# Side-chain substitutions in a nanobody designed against a DUF1844 protein

The target is a DUF1844 domain-containing protein from a Planctomycetota bacterium.

Target sequence: MTDEEKTAADAPLPGGNFRLFVQKLGYQALISMGLLDNPITNERSSNLSHAESIIDDLRMLRDKTAGNLEKDEKEHIEKVVSDLQHHFVTLQQKAGSES

Starting nanobody, numbered sequentially along the chain: QVQLVESGGGLVQAGGSLRLSCAASGSVSRILVMGWYRQAPGKQRDFLAVITSRGLTYYADSVKGRFTISRDNAKNTAYLQMNSLKVEDTAVYYCAAVTIRNTKASYWGQGTQVTVSS

Backbone model:
């Protein structure tokens, strides 16, 4: 997949449009987990059900594309799902333990 | 409490590079994400990049391909490598962190000035 570097300013991101889409969903999941501000309102909010839905969508996307991804694309979506699931469980457990 | 201190700002010519650092101290084991923002005079603070504790990164479209965020968990430090700098990158650059203990607000550094001259 990877071409030789041409210039730093013009280099495309690895994985093309699939990687960019996965990154967009991951970003939205981080916002929904309350880990980033909403870029429109510049405010922090949390909706763990919405974050879970996005993570579920990413898992579905990973499963439906199995066998059809470049190596870098596959590694990227697997990392995104794993990272988001880890943080989701951590935040879910914190919410369940708060008094 | 988490305290964040940015460093590495300065004056640089257009086309040049700078590397910013953000050192975290205090209750650092609870940091979930670290990120970089900037604010130019008269403008709202803009998101640039974020990195999670497990290395997931995301970038604003305006800096993709030019800026790279990284993190050294052993030093509790995030870095922003800025290449191909443009005059419009001139701003105060801020580091932010979100912890498990307080996900309702970010901790912010005091900022470091980056000035890009033509």
């Amino acid at each position: 997949m990877t071409d030789e570097e041409k210039t730093a300013a013009d280099a495309p991101l690895p994985g093309g449009n699939f990687r960019l889409f996965v990154q967009k969903l991951g970003y939205q999941a981080l916002i929904s987990m309350g880990l980033l501000d909403n870029p429109i309102t510049n405010e922090r909010s949390s909706n763990l059900s919405h974050a879970e839905s996005i993570i579920d969508d990413l898992r579905m996307l990973r499963d439906k594309t199995a066998g059809n991804l470049e190596k870098d694309e596959k590694e990227h979506i697997e990392k995104v799902v794993s990272d988001l699931q880890h943080h989701f469980v951590t935040l879910q457990q914190k919410a369940g333990s708060e008094s | 409490q988490v305290q964040l201190v940015e460093s590495g700002g300065g004056l640089v010519q257009a086309g040049g590079s700078l590397r910013l650092s953000c050192a975290a101290s205090g209750s650092v084991s609870r940091i979930l994400v670290m990120g970089w923002y900037r604010q130019a005079p008269g403008k709202q603070r803009d998101f640039l990049a974020v990195i999670t504790s497990r290395g997931l990164t995301y970038y604003a479209d305006s800096v993709k391909g030019r800026f790279t965020i990284s993190r050294d968990n052993a030093k509790n430090t995030a870095y922003l490598q800025m290449n191909s700098l443009k005059v419009e990158d001139t701003a105060v650059y801020y580091c932010a962190a979100v912890t498990i203990r307080n996900t309702k607000a970010s901790y912010w550094g005091q900022g470091t000035q980056v000035t890009v001259s033509s």

All structures and changes in binding described here are computational predictions, not experimental observations.

## CDR2 and its neighbours in CDR1

The first round introduces Y58F in CDR2, where the tyrosine rests against Q23 and Y27 of a target helix. Checked in silico, the mutation looks like an improvement. The phenylalanine keeps both contacts and adds the target's G26 and L30, perhaps because a ring without a hydroxyl settles more easily onto this largely nonpolar patch. Y58F enters the parent sequence, the best design so far and the basis for each new round.

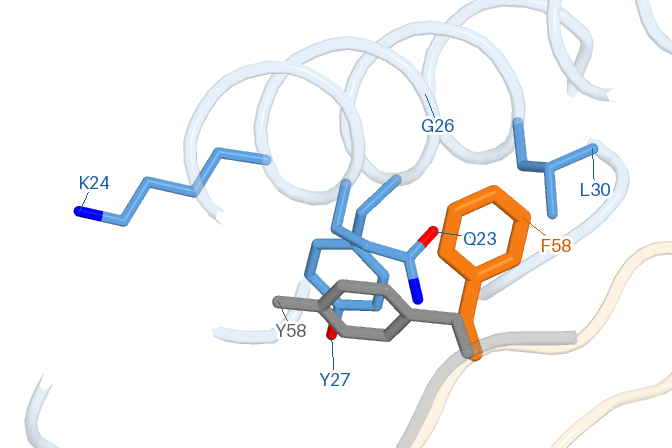
Y58F beside target residues Q23, K24, G26, Y27 and L30, with the old side chain in gray, the new one in orange and the target's residues in blue. The close-ups each come from a single predicted structure, whose polar contacts are dashed; the text follows the consensus of the predictions, so the two can differ.

V33I adds a methyl group to a CDR1 valine that touches L35 in a target loop. With this mutation, predicted affinity stays about where it was. The isoleucine reaches the target's L36 as well as L35, but the extra contact apparently adds little, and the parent sequence keeps valine.

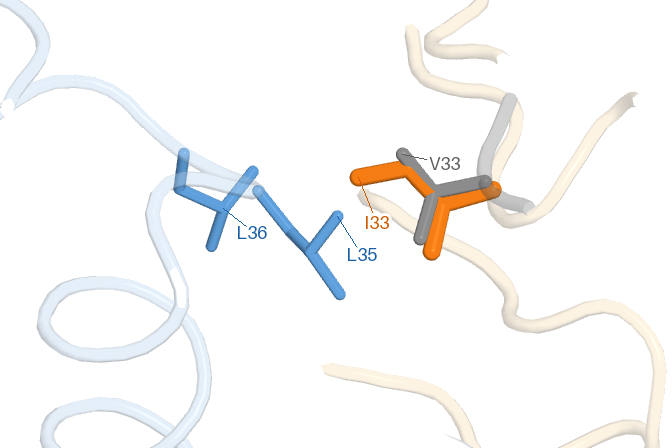
V33I with the target's L35 and L36.

V50L enlarges the CDR2 residue that lies against the target's L36. In the model, it appears inconsequential for binding. Leucine meets the same partner, suggesting that either aliphatic side chain covers it adequately. The mutation is not retained.

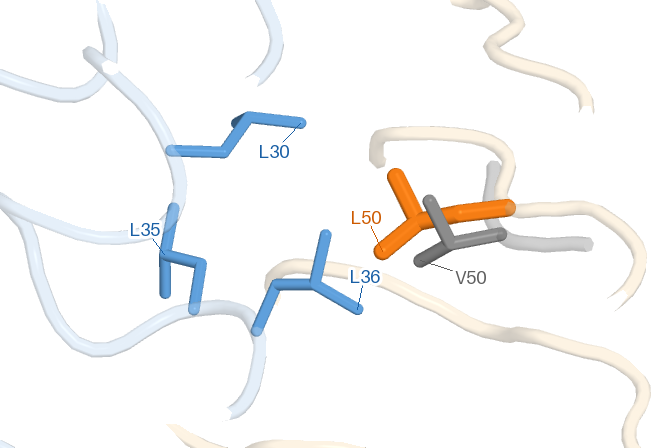
V50L near L30, L35 and L36 of the target.

R54P replaces a CDR2 arginine that lies along D83, H86 and H87 of a second target helix and forms a backbone hydrogen bond with its K79. The calculation suggests far poorer binding. The variant cannot be placed on the target with confidence, so its contacts are unknown. Proline lacks an amide hydrogen and restricts the backbone, which may be incompatible with the shape of this loop. R54 stays.

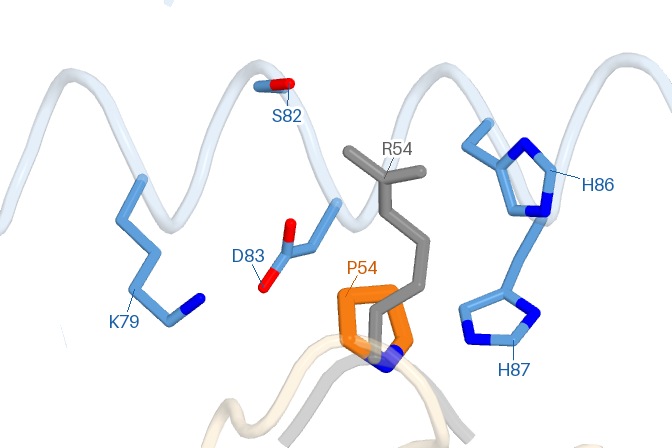
R54P with target residues K79, S82, D83, H86 and H87.

L32N puts a polar amide in place of a CDR1 leucine that contacts the target's L35 and H87. The modelled interface is much less stable. Asparagine hydrogen-bonds to H87 but gives up the leucine's packing, and the binder's S53 loses its own bond to that histidine. New salt bridges, from binder R45 to target D37 and from binder R54 to target D83, do not compensate. The site probably needs a nonpolar occupant, and L32 is kept.

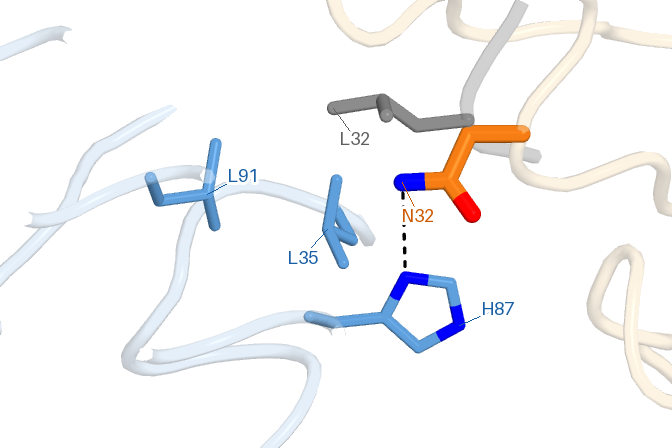
L32N among the target's L35, H87 and L91.

Y59S shortens a CDR2 residue that has no persistent contact with the target. This variant is predicted to bind better. The serine makes no lasting contact either, so the contacts do not explain the gain, although an indirect effect on the neighbouring F58 is conceivable. Y59S joins Y58F in the parent sequence.

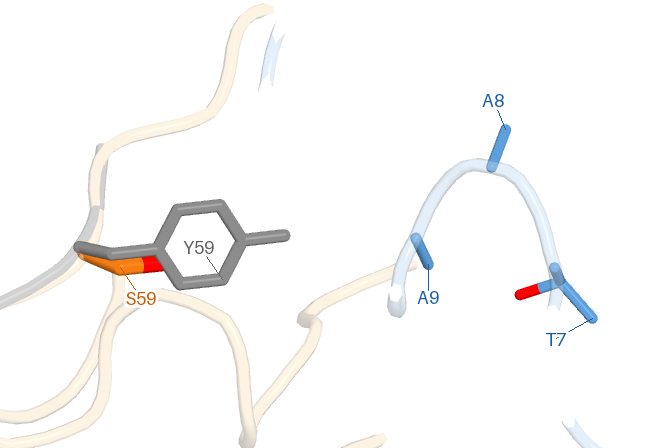
Y59S shown with T7, A8 and A9 of the target.

R54E reverses the charge of the arginine, which in the current parent sequence touches the target's H86 and H87 and bonds through its backbone to K79. In silico, this looks like a step down. Glutamate preserves those interactions and also lies against the target's D83, where two neighbouring negative charges may repel. The penalty is milder than that of proline, consistent with a backbone that still fits. Arginine is retained.

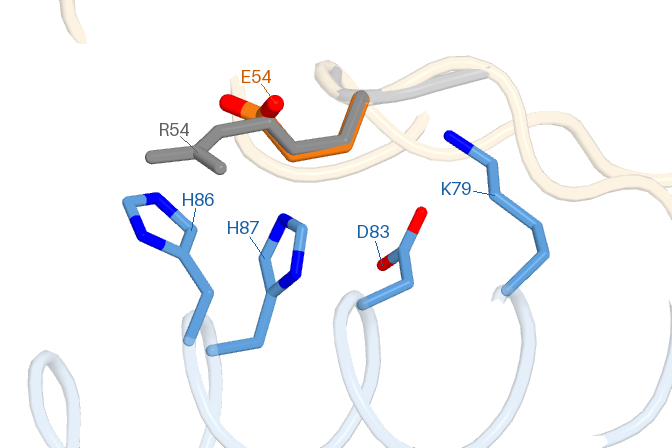
R54E alongside target residues K79, D83, H86 and H87.

## CDR3 and the CDR2 strand and turn

R101D reverses a charge in CDR3, at an arginine that only grazes the target's K94. Affinity is expected to remain much the same. Aspartate is equally peripheral and forms no salt bridge with the lysine, while the binder's T52 loses contact with the target's L30. Complementary charge seems to offer little this far out, and the parent sequence is unchanged.

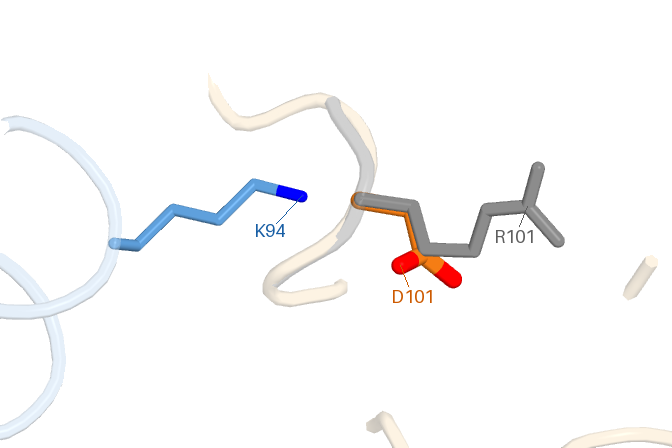
R101D and the target's K94.

F58L substitutes an aliphatic side chain for the ring that covers the target's Q23, G26, Y27 and L30. The mutation appears detrimental to predicted binding. Leucine touches the same residues, but the binder's T52 parts from L30, and a backbone hydrogen bond to Q23 shifts from binder T57 to S59. Taken with Y58F, this suggests that the patch prefers a side chain that is both flat and nonpolar. F58 remains.

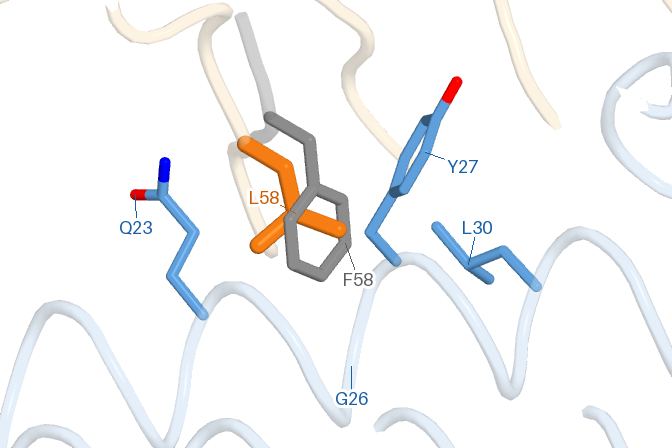
F58L against Q23, G26, Y27 and L30 of the target.

S106D places an acid where a CDR3 serine hydrogen-bonds to R44 in a target loop. The computation suggests essentially unchanged binding. Aspartate forms a salt bridge with R44, and the binder's R101 gains a backbone hydrogen bond to the target's K94. The cost of stripping water from the charged pair may cancel its attraction. The parent sequence keeps serine.

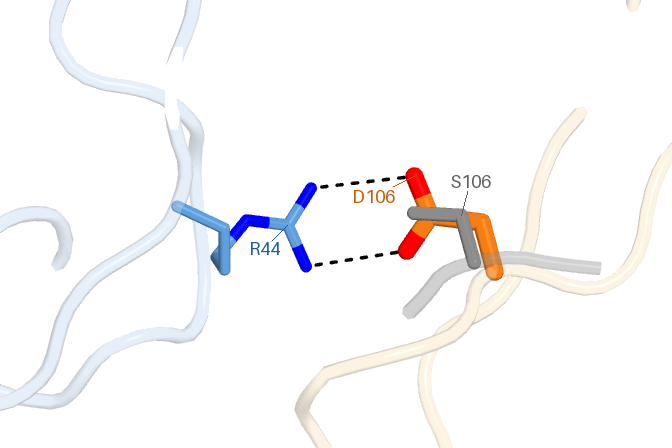
S106D with target residue R44.

G55L adds a side chain in CDR2, where the glycine only skims the target's K79 and D83. The resulting interface is predicted to be less stable. Leucine comes no closer to engaging either residue, so the contacts offer no explanation. Glycine may allow a turn conformation that leucine adopts less readily, and it is kept.

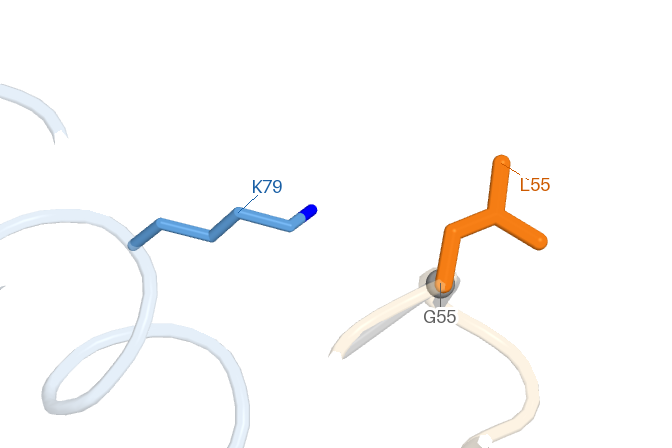
G55L near the target's K79.

## The surface around target residues L35 and L91

L32W installs a bulky indole in place of the leucine that nestles among the target's L35, H87 and L91. This variant binds far worse in the model. Tryptophan keeps L35 and L91 but exchanges H87 for T90. Elsewhere, binder T52 loses both its packing and its hydrogen bond with target D83, and framework residue F47 leaves target L36. The ring is probably too large and displaces its neighbours, so hydrophobicity alone seems insufficient. L32 is retained.

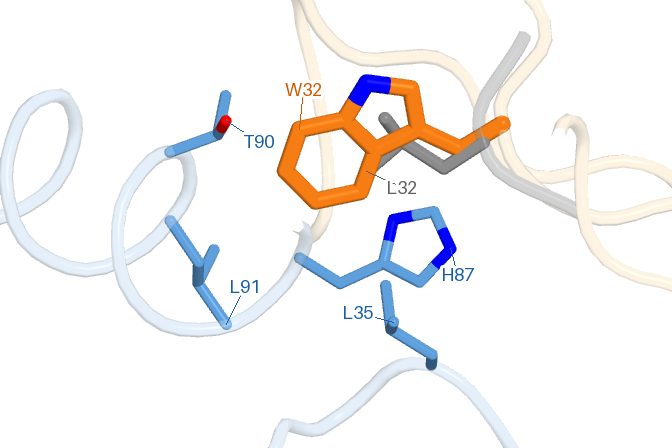
L32W with target residues L35, H87, T90 and L91.

T103P alters a CDR3 threonine whose backbone hydrogen-bonds to the target's R44. Tested computationally, it looks like a setback. The bond survives, and proline adds packing against the target's L91 and K94, so the contacts do not account for the loss. The loop may simply be better accommodated with threonine, which stays in the parent sequence.

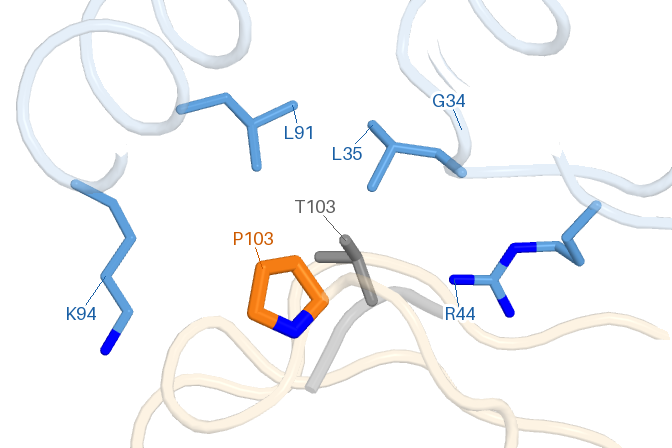
T103P near G34, L35, R44, L91 and K94 of the target.

V50N makes the valine beside the target's L36 polar. With this change, predicted affinity falls sharply. Asparagine still touches L36, and binder R54 gains a salt bridge to target D83, but binder T52 loses its hold on D83 and binder T57 its backbone bond to target Q23. Since leucine is tolerated here, the likely cause is an amide pressed against a hydrocarbon surface, unsettling the rest of CDR2. The mutation is discarded.

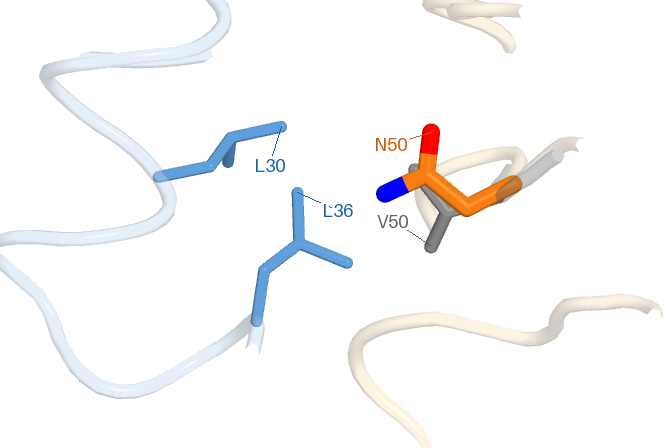
V50N with the target's L30 and L36.

L32H offers a polar ring to the target's L35, H87 and L91, all contacted by the parent leucine. It appears highly detrimental to modelled binding. Histidine touches L35 and H87 and hydrogen-bonds to the latter, but loses L91. The binder's S53 and R54 both detach from H87, and its I100 from the target's K94. With asparagine and tryptophan, the result points to a site selective for both size and nonpolar character. Leucine stays.

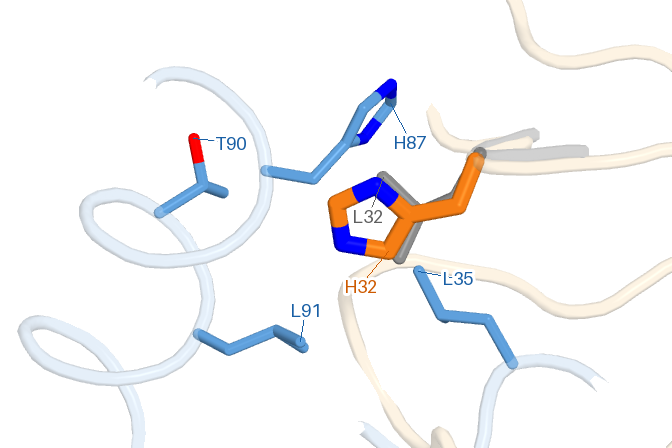
L32H beside target residues L35, H87, T90 and L91.

T103Y places a large aromatic side chain at the threonine whose backbone binds the target's R44. The calculation suggests poorer binding. Tyrosine keeps that bond, lies against the target's L91, K94 and E98, and hydrogen-bonds to E98; the binder's V98 and A105 also gain contacts. As with proline, added contact accompanies a worse prediction, possibly because CDR3 must shift from its preferred arrangement to make it. T103 is kept.

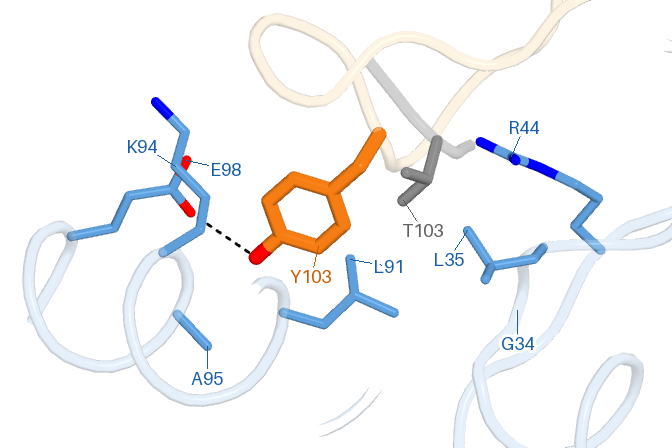
T103Y with G34, L35, R44, L91, K94, A95 and E98 of the target.

## The target helix from D83 to K94

I100P replaces a CDR3 isoleucine that sits against the target's T90, L91 and K94. The computed interface is far less stable. Proline only brushes T90 and L91, and the binder's L56 loses contact with the target's L84. New interactions, including a salt bridge from binder R45 to target D37, do not offset this. Proline is probably too short to cover the helix and may also distort the loop. The parent sequence keeps I100.

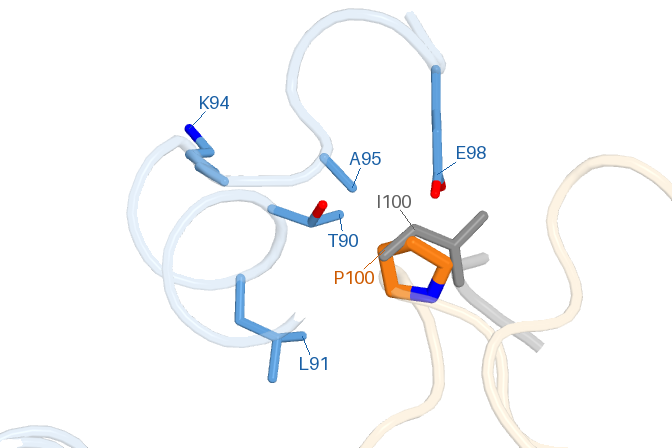
I100P near the target's T90, L91, K94, A95 and E98.

S53Y enlarges the CDR2 serine that hydrogen-bonds to the target's H87. This variant is predicted to bind much worse. Tyrosine loses the bond and scarcely meets the histidine. In CDR3, the binder's S106 gives up its bond to the target's R44, while the K104 and A105 backbones gain bonds to it. A hydroxyl carried so far from the backbone presumably cannot take the place of serine's, and S53 remains.

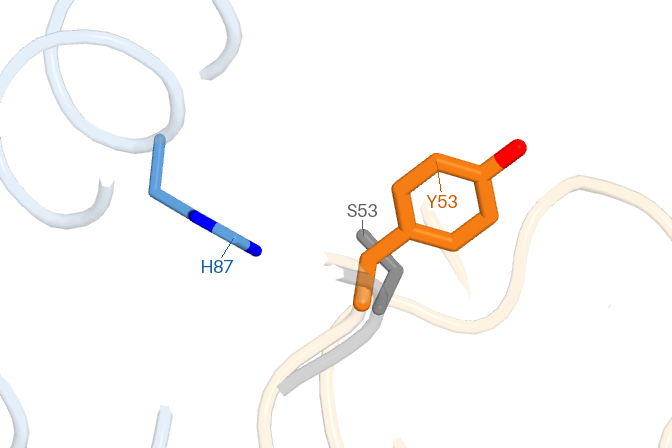
S53Y and target residue H87.

T52V exchanges a hydroxyl for a methyl group in a CDR2 threonine that touches the target's L30 and D83 and hydrogen-bonds to D83. Evaluated in silico, it looks like a severe downgrade. Valine contacts L30 and H87 but loses D83, and a new salt bridge from binder R54 to D83 does not rescue it. Because the two side chains are nearly the same size, the missing hydrogen bond is the likeliest cause. T52 is retained.

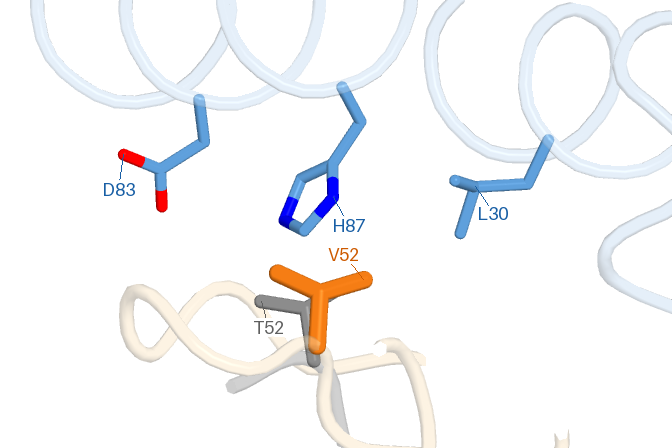
T52V among L30, D83 and H87 of the target.

## What the target favors in a binder

The best design overall carries Y58F and Y59S. It is predicted to bind far better than the starting nanobody, and its interface is modelled with confidence.

Final sequence: QVQLVESGGGLVQAGGSLRLSCAASGSVSRILVMGWYRQAPGKQRDFLAVITSRGLTFSADSVKGRFTISRDNAKNTAYLQMNSLKVEDTAVYYCAAVTIRNTKASYWGQGTQVTVSS

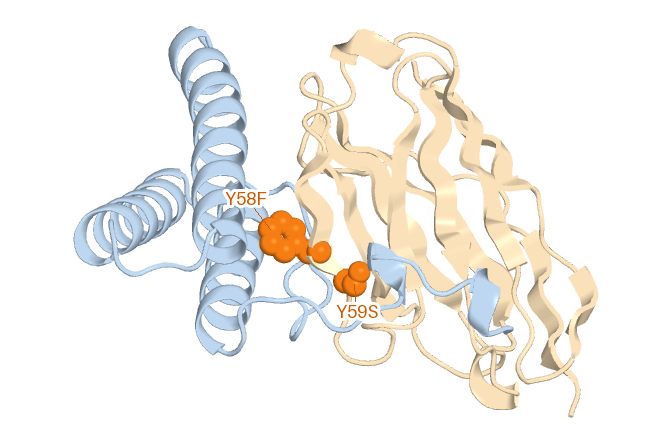
The whole final complex, with the target in pale blue, the binder in pale orange and the side chains that differ from the start as orange spheres.

The predictions favor nonpolar side chains of suitable size at the hydrophobic sites. Binder position 32 does best with leucine against the target's L35, H87 and L91, and position 100 with isoleucine against T90, L91 and K94. Position 50 accepts valine or leucine on the target's L36, and position 33 valine or isoleucine on L35. At position 58, phenylalanine suits the target's Q23, G26, Y27 and L30 better than tyrosine or leucine. Serine is preferred to tyrosine at 59, for reasons the contacts leave open.

The polar anchors appear to need small hydroxyl side chains: binder T52 for target D83, and binder S53 for target H87. The predictions also favor keeping the binder's R54, G55 and T103, whereas aspartate at 101 or 106 makes little difference.

They disfavor polar residues at binder positions 32 and 50, large rings at 32, 53 and 103, an acid at 54, and proline at 54, 100 and 103. Extra contacts and salt bridges are an unreliable guide on this target, since several variants gain them and still lose predicted affinity, often while giving up the hydrogen bond from T52 to the target's D83 or from S53 to its H87.